Variants of an antibody Fv against a bacterial MbtH domain protein

Target, an MbtH domain protein: MNELVQRLSEGEHPVEASLRPEKTATALKESIDRGYVHIKFTDTRGGTDLGVRLDREASNFNEADFEHQTGKVQLVGNLTLNYVKVRCIADIDLATLEGKGYLEPVEA

Starting Fv, with heavy (HC) and light (LC) chains each numbered sequentially: VH: QVQLVQSGAEVKKPGASVKVSCKAFGYTFTDYSIHWVRQAPGQGLEWVGWIDLEDGDTNYAQKFQGRVTMTRDTSISTAYMELSRLRSDDTAVYYCARSGFNLGILGIWGQGTMVTVSS VL: DIQMTQSPSSVSASVGDRVTIACRASESIDLNLNWYQQRPGKAPQLLIYAMVFLQSGVPSRFSGSGSGTDFTLTINSLQPEDFATYYCQQYKSAPETFGGGTKLEIK

The predicted pose of the binder on its target:
């Protein structure tokens, strides 16, 4: 298994929502509504910036207030990183757009 | 100011080898991977493979396995691609391109090196 | 290997037109699709990564969309500098593969 995938699958890692042109809870909500979110793992050299296909049924928005930029979301989704199919789980604070996340390899 | 600068054009005979260099500027060389992509005249892009610049691990397209060797010299921030047993259909521009740990997103490209193989 | 099929192979258009270019993967590649622009005599340049995200410095008239197998690059209000060849690329698995390219020519 790829060393980066293995590393990001062990324990929890700092993450941030990677947003353009502005880093706001509104921009994050727009990404969620499109079904694709961009999550950056910040504790790797140069960072590990991931495009994640959101799994809305597995995600949790119950504590989110996007309008007032308060509360948090749990984002769960799928991607392929370095040829390995993985799930990404990220808990993001809406005031900072930062949080904790990890990967889970998906076996064929 | 991030850039990749490649070695100059080469003309080779069939059966020879060529080694193309790719020197990195403006970033930490070993934090990234280098992909090699070629383009025959008037044709599309073809992936040759990549090298991880920290540990030297490689992944080659099967078509080139046994003929291509990718290496790096971290002391001079330079990656290399060597292609052996050249044939005329290896005539192409060879590009190096940088990706991060998220392999395959090729954000920075070298200028290309034309390799001509003719008898 | 994952084959990437681009269509059309060429298109003629005028400045100000809206152009769409299609790319199809032989199997699902999820979001693992990039778009590149190549001007004559130049190296390719990344336009869009992970299907939908614009690379820094790319004008907002470019956009990407798609499913796991069918992908579209859209150029709204074509500009003179947009006449180039466009390539899609999958990076879900090795070997990484490119579409055959779409040459966008001035009408």
């Amino acid at each position: 298994m790829n060393e980066l995938v293995q590393r990001l699958s062990e324990g929890e890692h700092p993450v941030e929502a990677s947003l353009r042109p502005e880093k706001t809870a509104t921009a994050l909500k727009e990404s969620i509504d499109r079904g694709y979110v961009h999550i950056k793992f910040t504790d790797t050299r140069g960072g590990t910036d991931l495009g994640v296909r959101l799994d809305r049924e597995a995600s949790n928005f119950n504590e989110a207030d996007f309008e007032h930029q308060t509360g948090k979301v749990q984002l769960v989704g799928n991607l392929t990183l370095n040829y390995v199919k993985v799930r990404c789980i990220a808990d993001i604070d809406l005031a900072t757009l930062e949080g904790k996340g990890y990967l889970e390899p998906v076996e064929a | 100011q991030v850039q990749l600068v490649q070695s100059g054009a080469e003309v080779k005979k069939p059966g020879a080898s060529v080694k193309v260099s790719c020197k990195a500027f403006g970033y930490t060389f070993t934090d990234y991977s280098i992909h090699w992509v070629r383009q025959a005249p008037g044709q599309g892009l073809e992936w040759v493979g990549w090298i991880d610049l920290e540990d030297g691990d490689t992944n080659y397209a099967q078509k080139f396995q046994g003929r291509v060797t990718m290496t790096r010299d971290t002391s001079i921030s330079t990656a290399y691609m060597e292609l052996s047993r050249l044939r005329s259909d290896d005539t192409a521009v060879y590009y190096c391109a940088r990706s991060g740990f998220n392999l395959g997103i090729l954000g920075i490209w070298g200028q290309g090196t034309m390799v001509t193989v003719s008898s | 290997d994952i084959q990437m099929t681009q269509s059309p192979s060429s298109v003629s258009a005028s400045v100000g037109d809206r152009v769409t270019i299609a790319c199809r993967a032989s199997e699902s590649i999820d979001l693992n699709l990039n778009w590149y622009q190549q001007r004559p005599g130049k190296a390719p340049q990344l336009l869009i990564y992970a299907m939908v995200f614009l690379q820094s410095g790319v004008p907002s008239r470019f956009s990407g969309s798609g499913s796991g197998t069918d992908f579209t690059l859209t150029i709204n209000s074509l500009q003179p500098e947009d006449f180039a060849t466009y390539y899609c690329q999958q990076y879900k698995s090795a070997p990484e593969t490119f579409g055959g390219g779409t040459k966008l020519e001035i009408k």

All structures and binding effects described here are predicted by computation, and none is measured.

(1) LC Lys92→Tyr replaces a CDR-L3 lysine that rests against target Thr80. The variant is far superior to the start by the score and becomes the current lead. Tyrosine keeps that contact and adds packing and a hydrogen bond with target Lys85. The gain may come from these contacts or from removing a positive charge near that lysine.

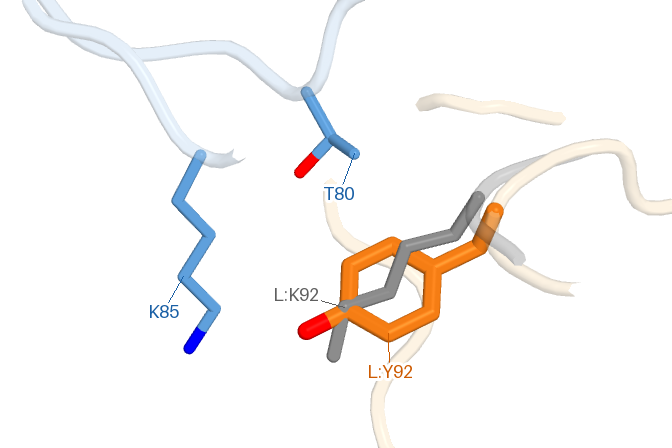
LC Lys92→Tyr, with the old side chain gray, the new one orange, and target Thr80 and Lys85 blue. The close-ups each come from a single predicted structure, whose polar contacts are dashed; the text follows the consensus of the predictions, so the two can differ.

(2) LC Ala94→Ile enlarges a CDR-L3 residue lying against target Tyr83. Predicted affinity falls sharply. Isoleucine still meets the ring, but contacts with target Tyr36, His38 and Arg45 are lost elsewhere, suggesting that the branched side chain fits only by disturbing the wider interface.

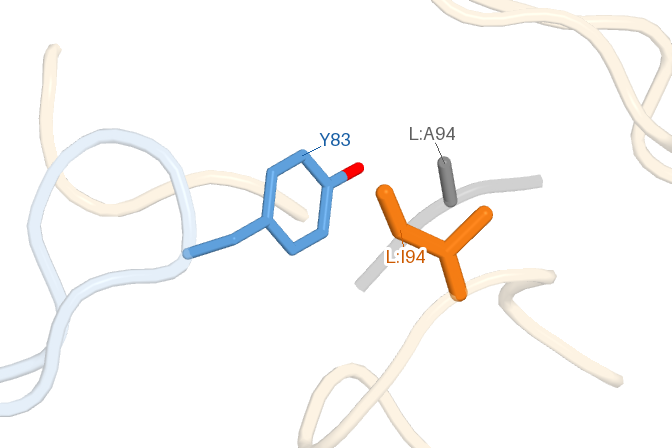
LC Ala94→Ile beside target Tyr83.

(3) LC Tyr92→Asp puts an acid in place of the ring that touches target Thr80 and Lys85. By the model, this variant is less likely to bind. Aspartate hydrogen-bonds to target Thr80 but forms no salt bridge with the lysine, so the cost of drawing its charge out of water may go unpaid.

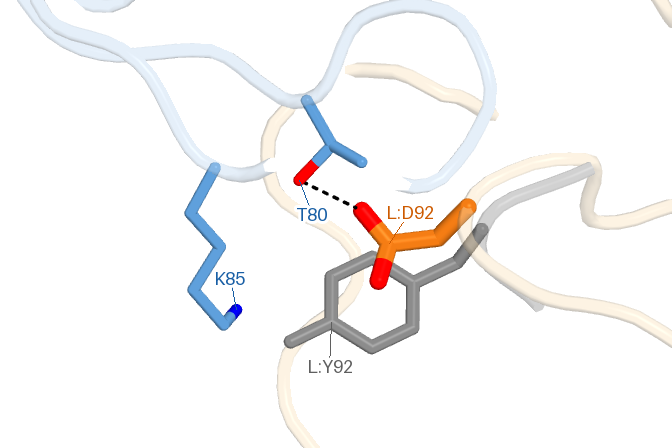
LC Tyr92→Asp with target Thr80 and Lys85.

(4) LC Tyr92→Ala cuts the same side chain back to a methyl group. Predicted binding is about unchanged, and the current lead keeps tyrosine. Alanine only grazes target Thr80 and Tyr83, which suggests that the first variant owes more to losing lysine than to the ring's contacts.

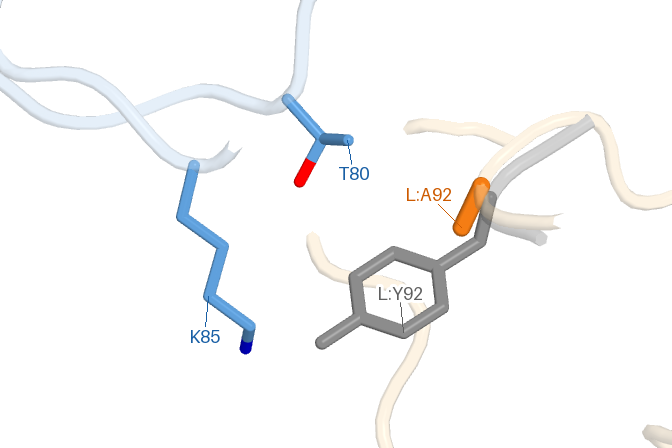
LC Tyr92→Ala with target Thr80 and Lys85.

(5) HC Leu103→Ala shortens a CDR-H3 residue that sits against target Asn82 and hydrogen-bonds to it through the backbone. The result is a large predicted loss. Alanine keeps both contacts, yet HC Phe101 loses its hydrogen bond to target Asn82, and HC Asn102 its bond to the target Asp49 backbone. Leucine probably helps hold the loop in position.

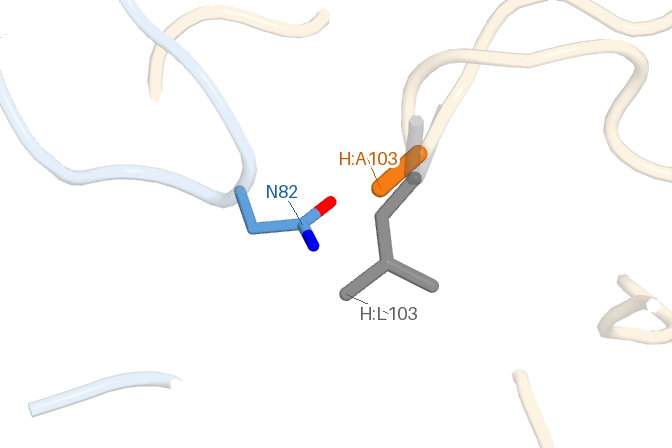
HC Leu103→Ala beside target Asn82.

(6) LC Asp30→Trp exchanges the CDR-L1 salt-bridge partner of target Arg53 for a bulky ring. The variant is far inferior by the score. Tryptophan lies against target Asn78 and Lys85, the Fv shifts, and HC contacts with target Arg45 and Asn82 are lost. Both the missing charge and the added bulk may contribute.

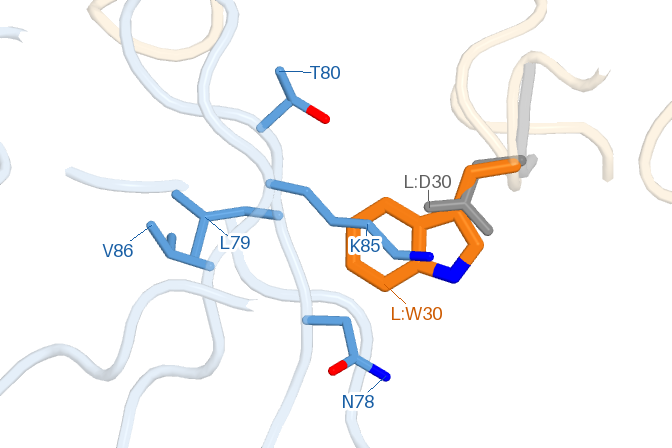
LC Asp30→Trp near target Asn78, Thr80 and Lys85, with the old binder superimposed on the new pose.

(7) LC Asp30→Gln offers target Arg53 a longer, neutral amide in place of the acid. This is predicted to weaken binding greatly. The model finds no reliable placement for the Fv, so new contacts cannot be assigned, but polarity alone seems insufficient here.

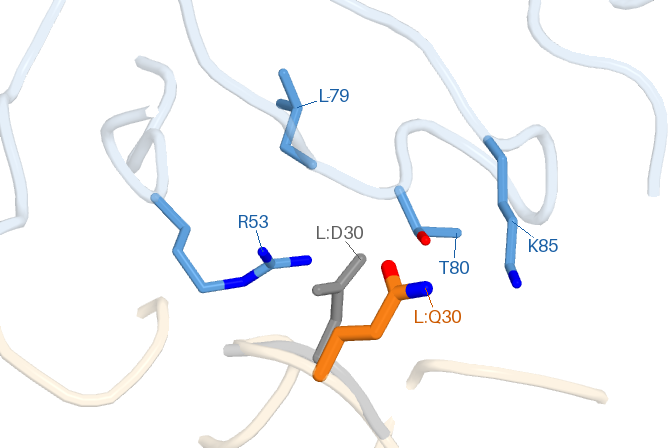
LC Asp30→Gln superimposed on the earlier pose, near target Arg53, Leu79, Thr80 and Lys85.

(8) HC Phe101→Glu alters a CDR-H3 residue that touches target Leu4, Thr44 and Arg45 and makes a backbone hydrogen bond to target Asn82. Predicted affinity rises, and the variant becomes the current lead. Glutamate keeps all of these but the threonine contact, forms salt bridges with target Arg7 and Arg45, and hydrogen-bonds to the latter's backbone. A site flanked by arginines appears to suit a carboxylate better than a ring.

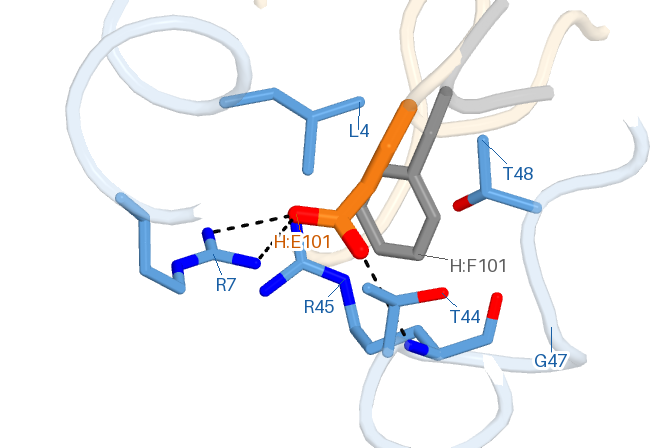
HC Phe101→Glu among target Leu4, Arg7, Thr44 and Arg45.

(9) LC Ser93→Lys lengthens a CDR-L3 residue that only brushes target Tyr83. The score shows no real difference, and serine stays. Lysine is just as loosely engaged, so this side chain probably matters little to the interface.

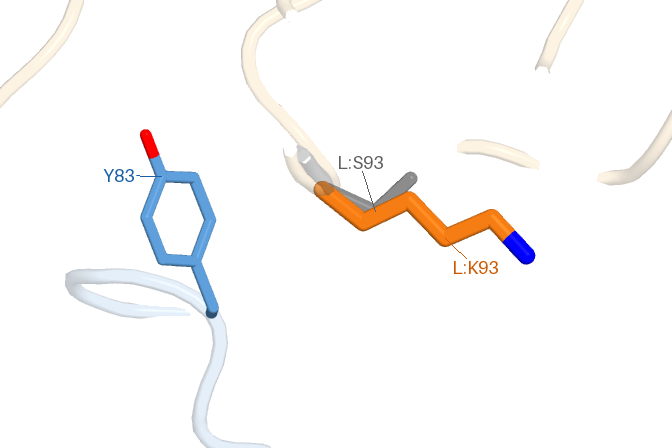
LC Ser93→Lys near target Tyr83.

(10) LC Asp30→Tyr replaces an aspartate that, in the current lead, hydrogen-bonds to target Thr80. The mutation is predicted to weaken binding. Tyrosine settles against target Asn78 and Leu79, and contacts around CDR-L2 rearrange. The new packing apparently does not make up for the lost acid.

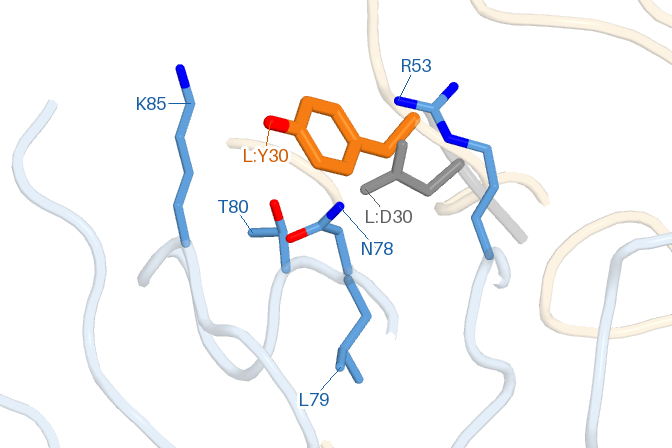
LC Asp30→Tyr with target Arg53, Asn78, Leu79 and Thr80.

(11) LC Ala50→Arg places a long, basic side chain on a CDR-L2 residue whose backbone hydrogen-bonds to target His38. The variant is much less likely to bind, by the model. Arginine reaches target Asp49 and Leu50, but bonds to the aspartate's backbone without forming a salt bridge. The original hydrogen bond disappears, as do contacts made by LC Tyr49 and Val52, which suggests crowding.

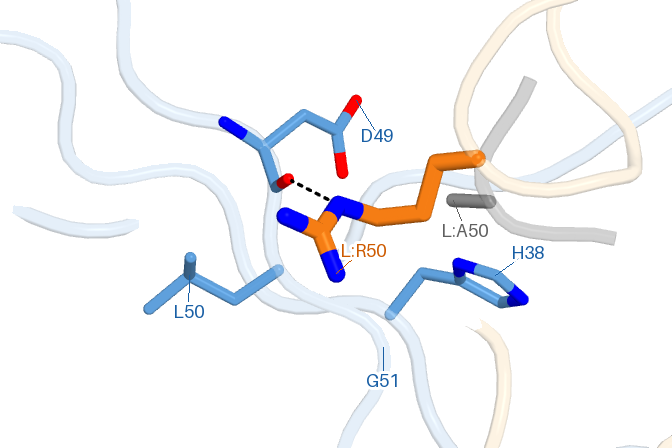
LC Ala50→Arg with target His38, Asp49, Leu50 and Gly51.

(12) LC Asp30→Ser substitutes a small hydroxyl for the carboxylate bonded to target Thr80. A predicted loss follows. Serine gives up that bond and makes only glancing contact with target Arg53. Since small, polar and aromatic replacements all fall short, the negative charge is probably what counts.

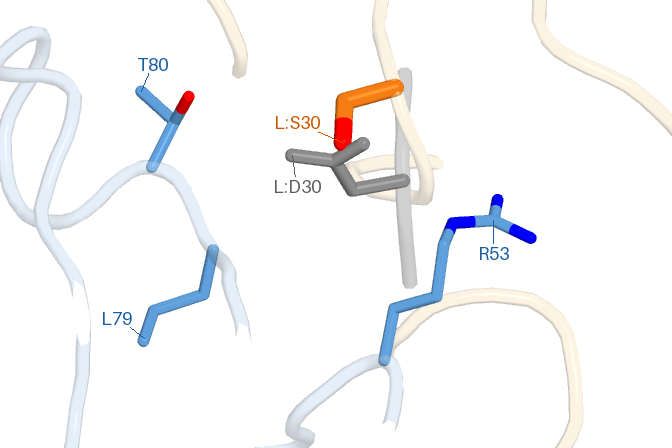
LC Asp30→Ser near target Arg53, Leu79 and Thr80.

(13) LC Asn32→Asp converts an amide to an acid where CDR-L1 hydrogen-bonds to the backbone of target Thr80. Predicted affinity falls steeply, and no dependable structure of the complex emerges. One possible reason is that asparagine donates a hydrogen bond to a backbone carbonyl, which aspartate cannot do.

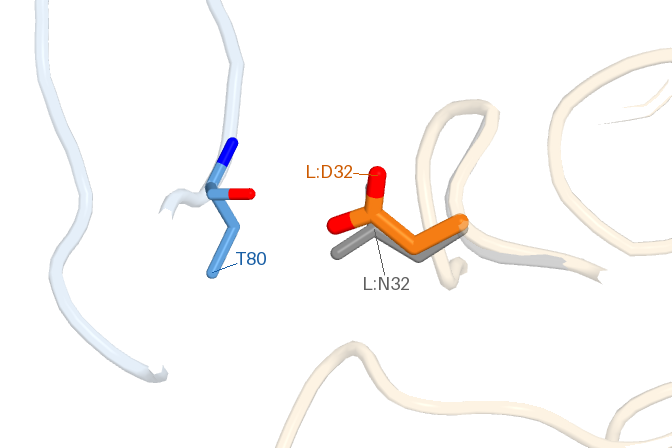
LC Asn32→Asp superimposed on the earlier pose, beside target Thr80.

(14) LC Leu31→Arg changes a CDR-L1 residue lying over target Tyr36 and Gly51. By the score, the variant is level with the current lead, which keeps leucine. Arginine retains both contacts and also reaches target His38, while nearby hydrogen bonds rearrange. Its aliphatic stem may stand in for leucine.

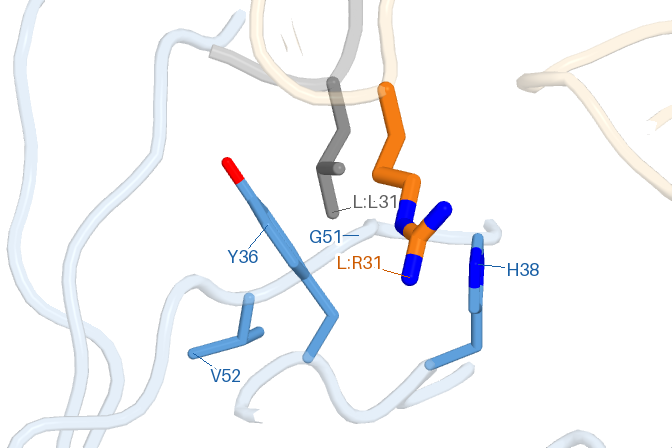
LC Leu31→Arg with target Tyr36, His38, Gly51 and Val52.

(15) HC Ser33→Ile adds hydrophobic bulk at a CDR-H1 position with no consistent target contact. It is predicted to strengthen binding and is carried forward. Isoleucine itself only skims target Arg45, but that arginine gains a backbone hydrogen bond from HC Thr30, a salt bridge with HC Asp52 and packing from HC Glu54. The effect therefore seems indirect, perhaps a better arrangement of the loops that outweighs HC Trp50 losing its contacts with target Tyr83.

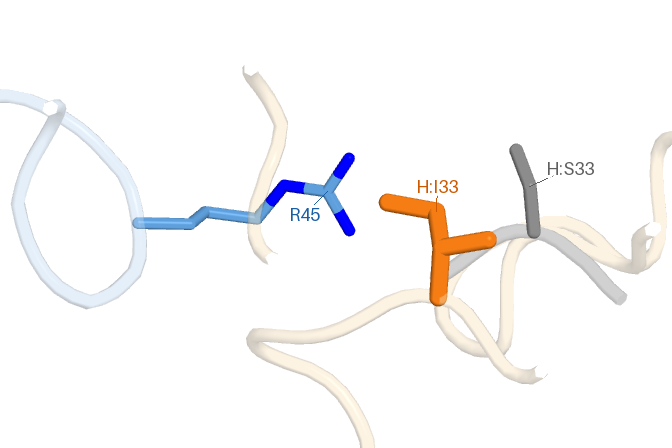
HC Ser33→Ile near target Arg45.

(16) LC Tyr92→Lys restores the starting residue where tyrosine lies against target Thr80 and Lys85. The variant is inferior by the score. Lysine touches only the threonine, although HC Trp50 regains its hydrogen bond to target Tyr83. Repulsion from target Lys85 is plausible, and the aspartate result suggests that this position prefers no charge at all.

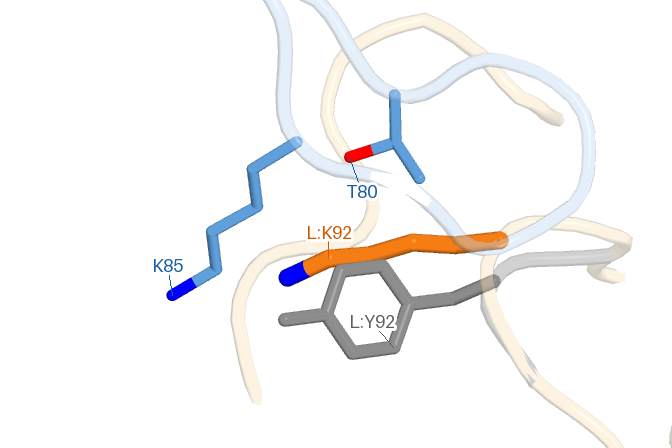
LC Tyr92→Lys with target Thr80 and Lys85.

The best design overall is variant 15, carrying LC Lys92→Tyr + HC Phe101→Glu + HC Ser33→Ile. It is far superior to the start by the score, and its interface is modelled with confidence.

Final sequence: VH: QVQLVQSGAEVKKPGASVKVSCKAFGYTFTDYIIHWVRQAPGQGLEWVGWIDLEDGDTNYAQKFQGRVTMTRDTSISTAYMELSRLRSDDTAVYYCARSGENLGILGIWGQGTMVTVSS VL: DIQMTQSPSSVSASVGDRVTIACRASESIDLNLNWYQQRPGKAPQLLIYAMVFLQSGVPSRFSGSGSGTDFTLTINSLQPEDFATYYCQQYYSAPETFGGGTKLEIK

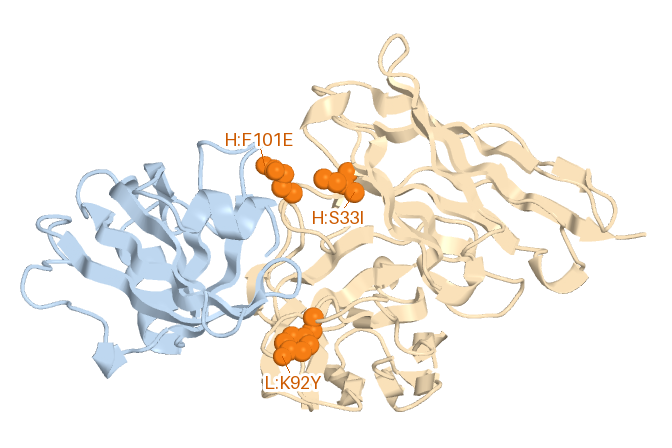
The final complex, with the target pale blue, the Fv pale orange, and the side chains from LC Lys92→Tyr + HC Phe101→Glu + HC Ser33→Ile as orange spheres.

Against this target, the predictions favor acids facing its arginines: HC Glu101 between target Arg7 and Arg45, HC Asp52 and Glu54 at target Arg45, and LC Asp30 at target Arg53 and Thr80. They also favor hydrophobic bulk at HC Ile33 and Leu103, probably as support for the loops, and the amide of LC Asn32 against the target backbone. LC position 92 does best uncharged, with tyrosine and alanine about equal, while LC positions 31 and 93 tolerate arginine and lysine respectively. The mutations to avoid, by the model, are those that remove the acid from LC Asp30, add one at LC Asn32, charge LC position 92, trim HC Leu103, or put bulky side chains in place of LC Ala50 or Ala94.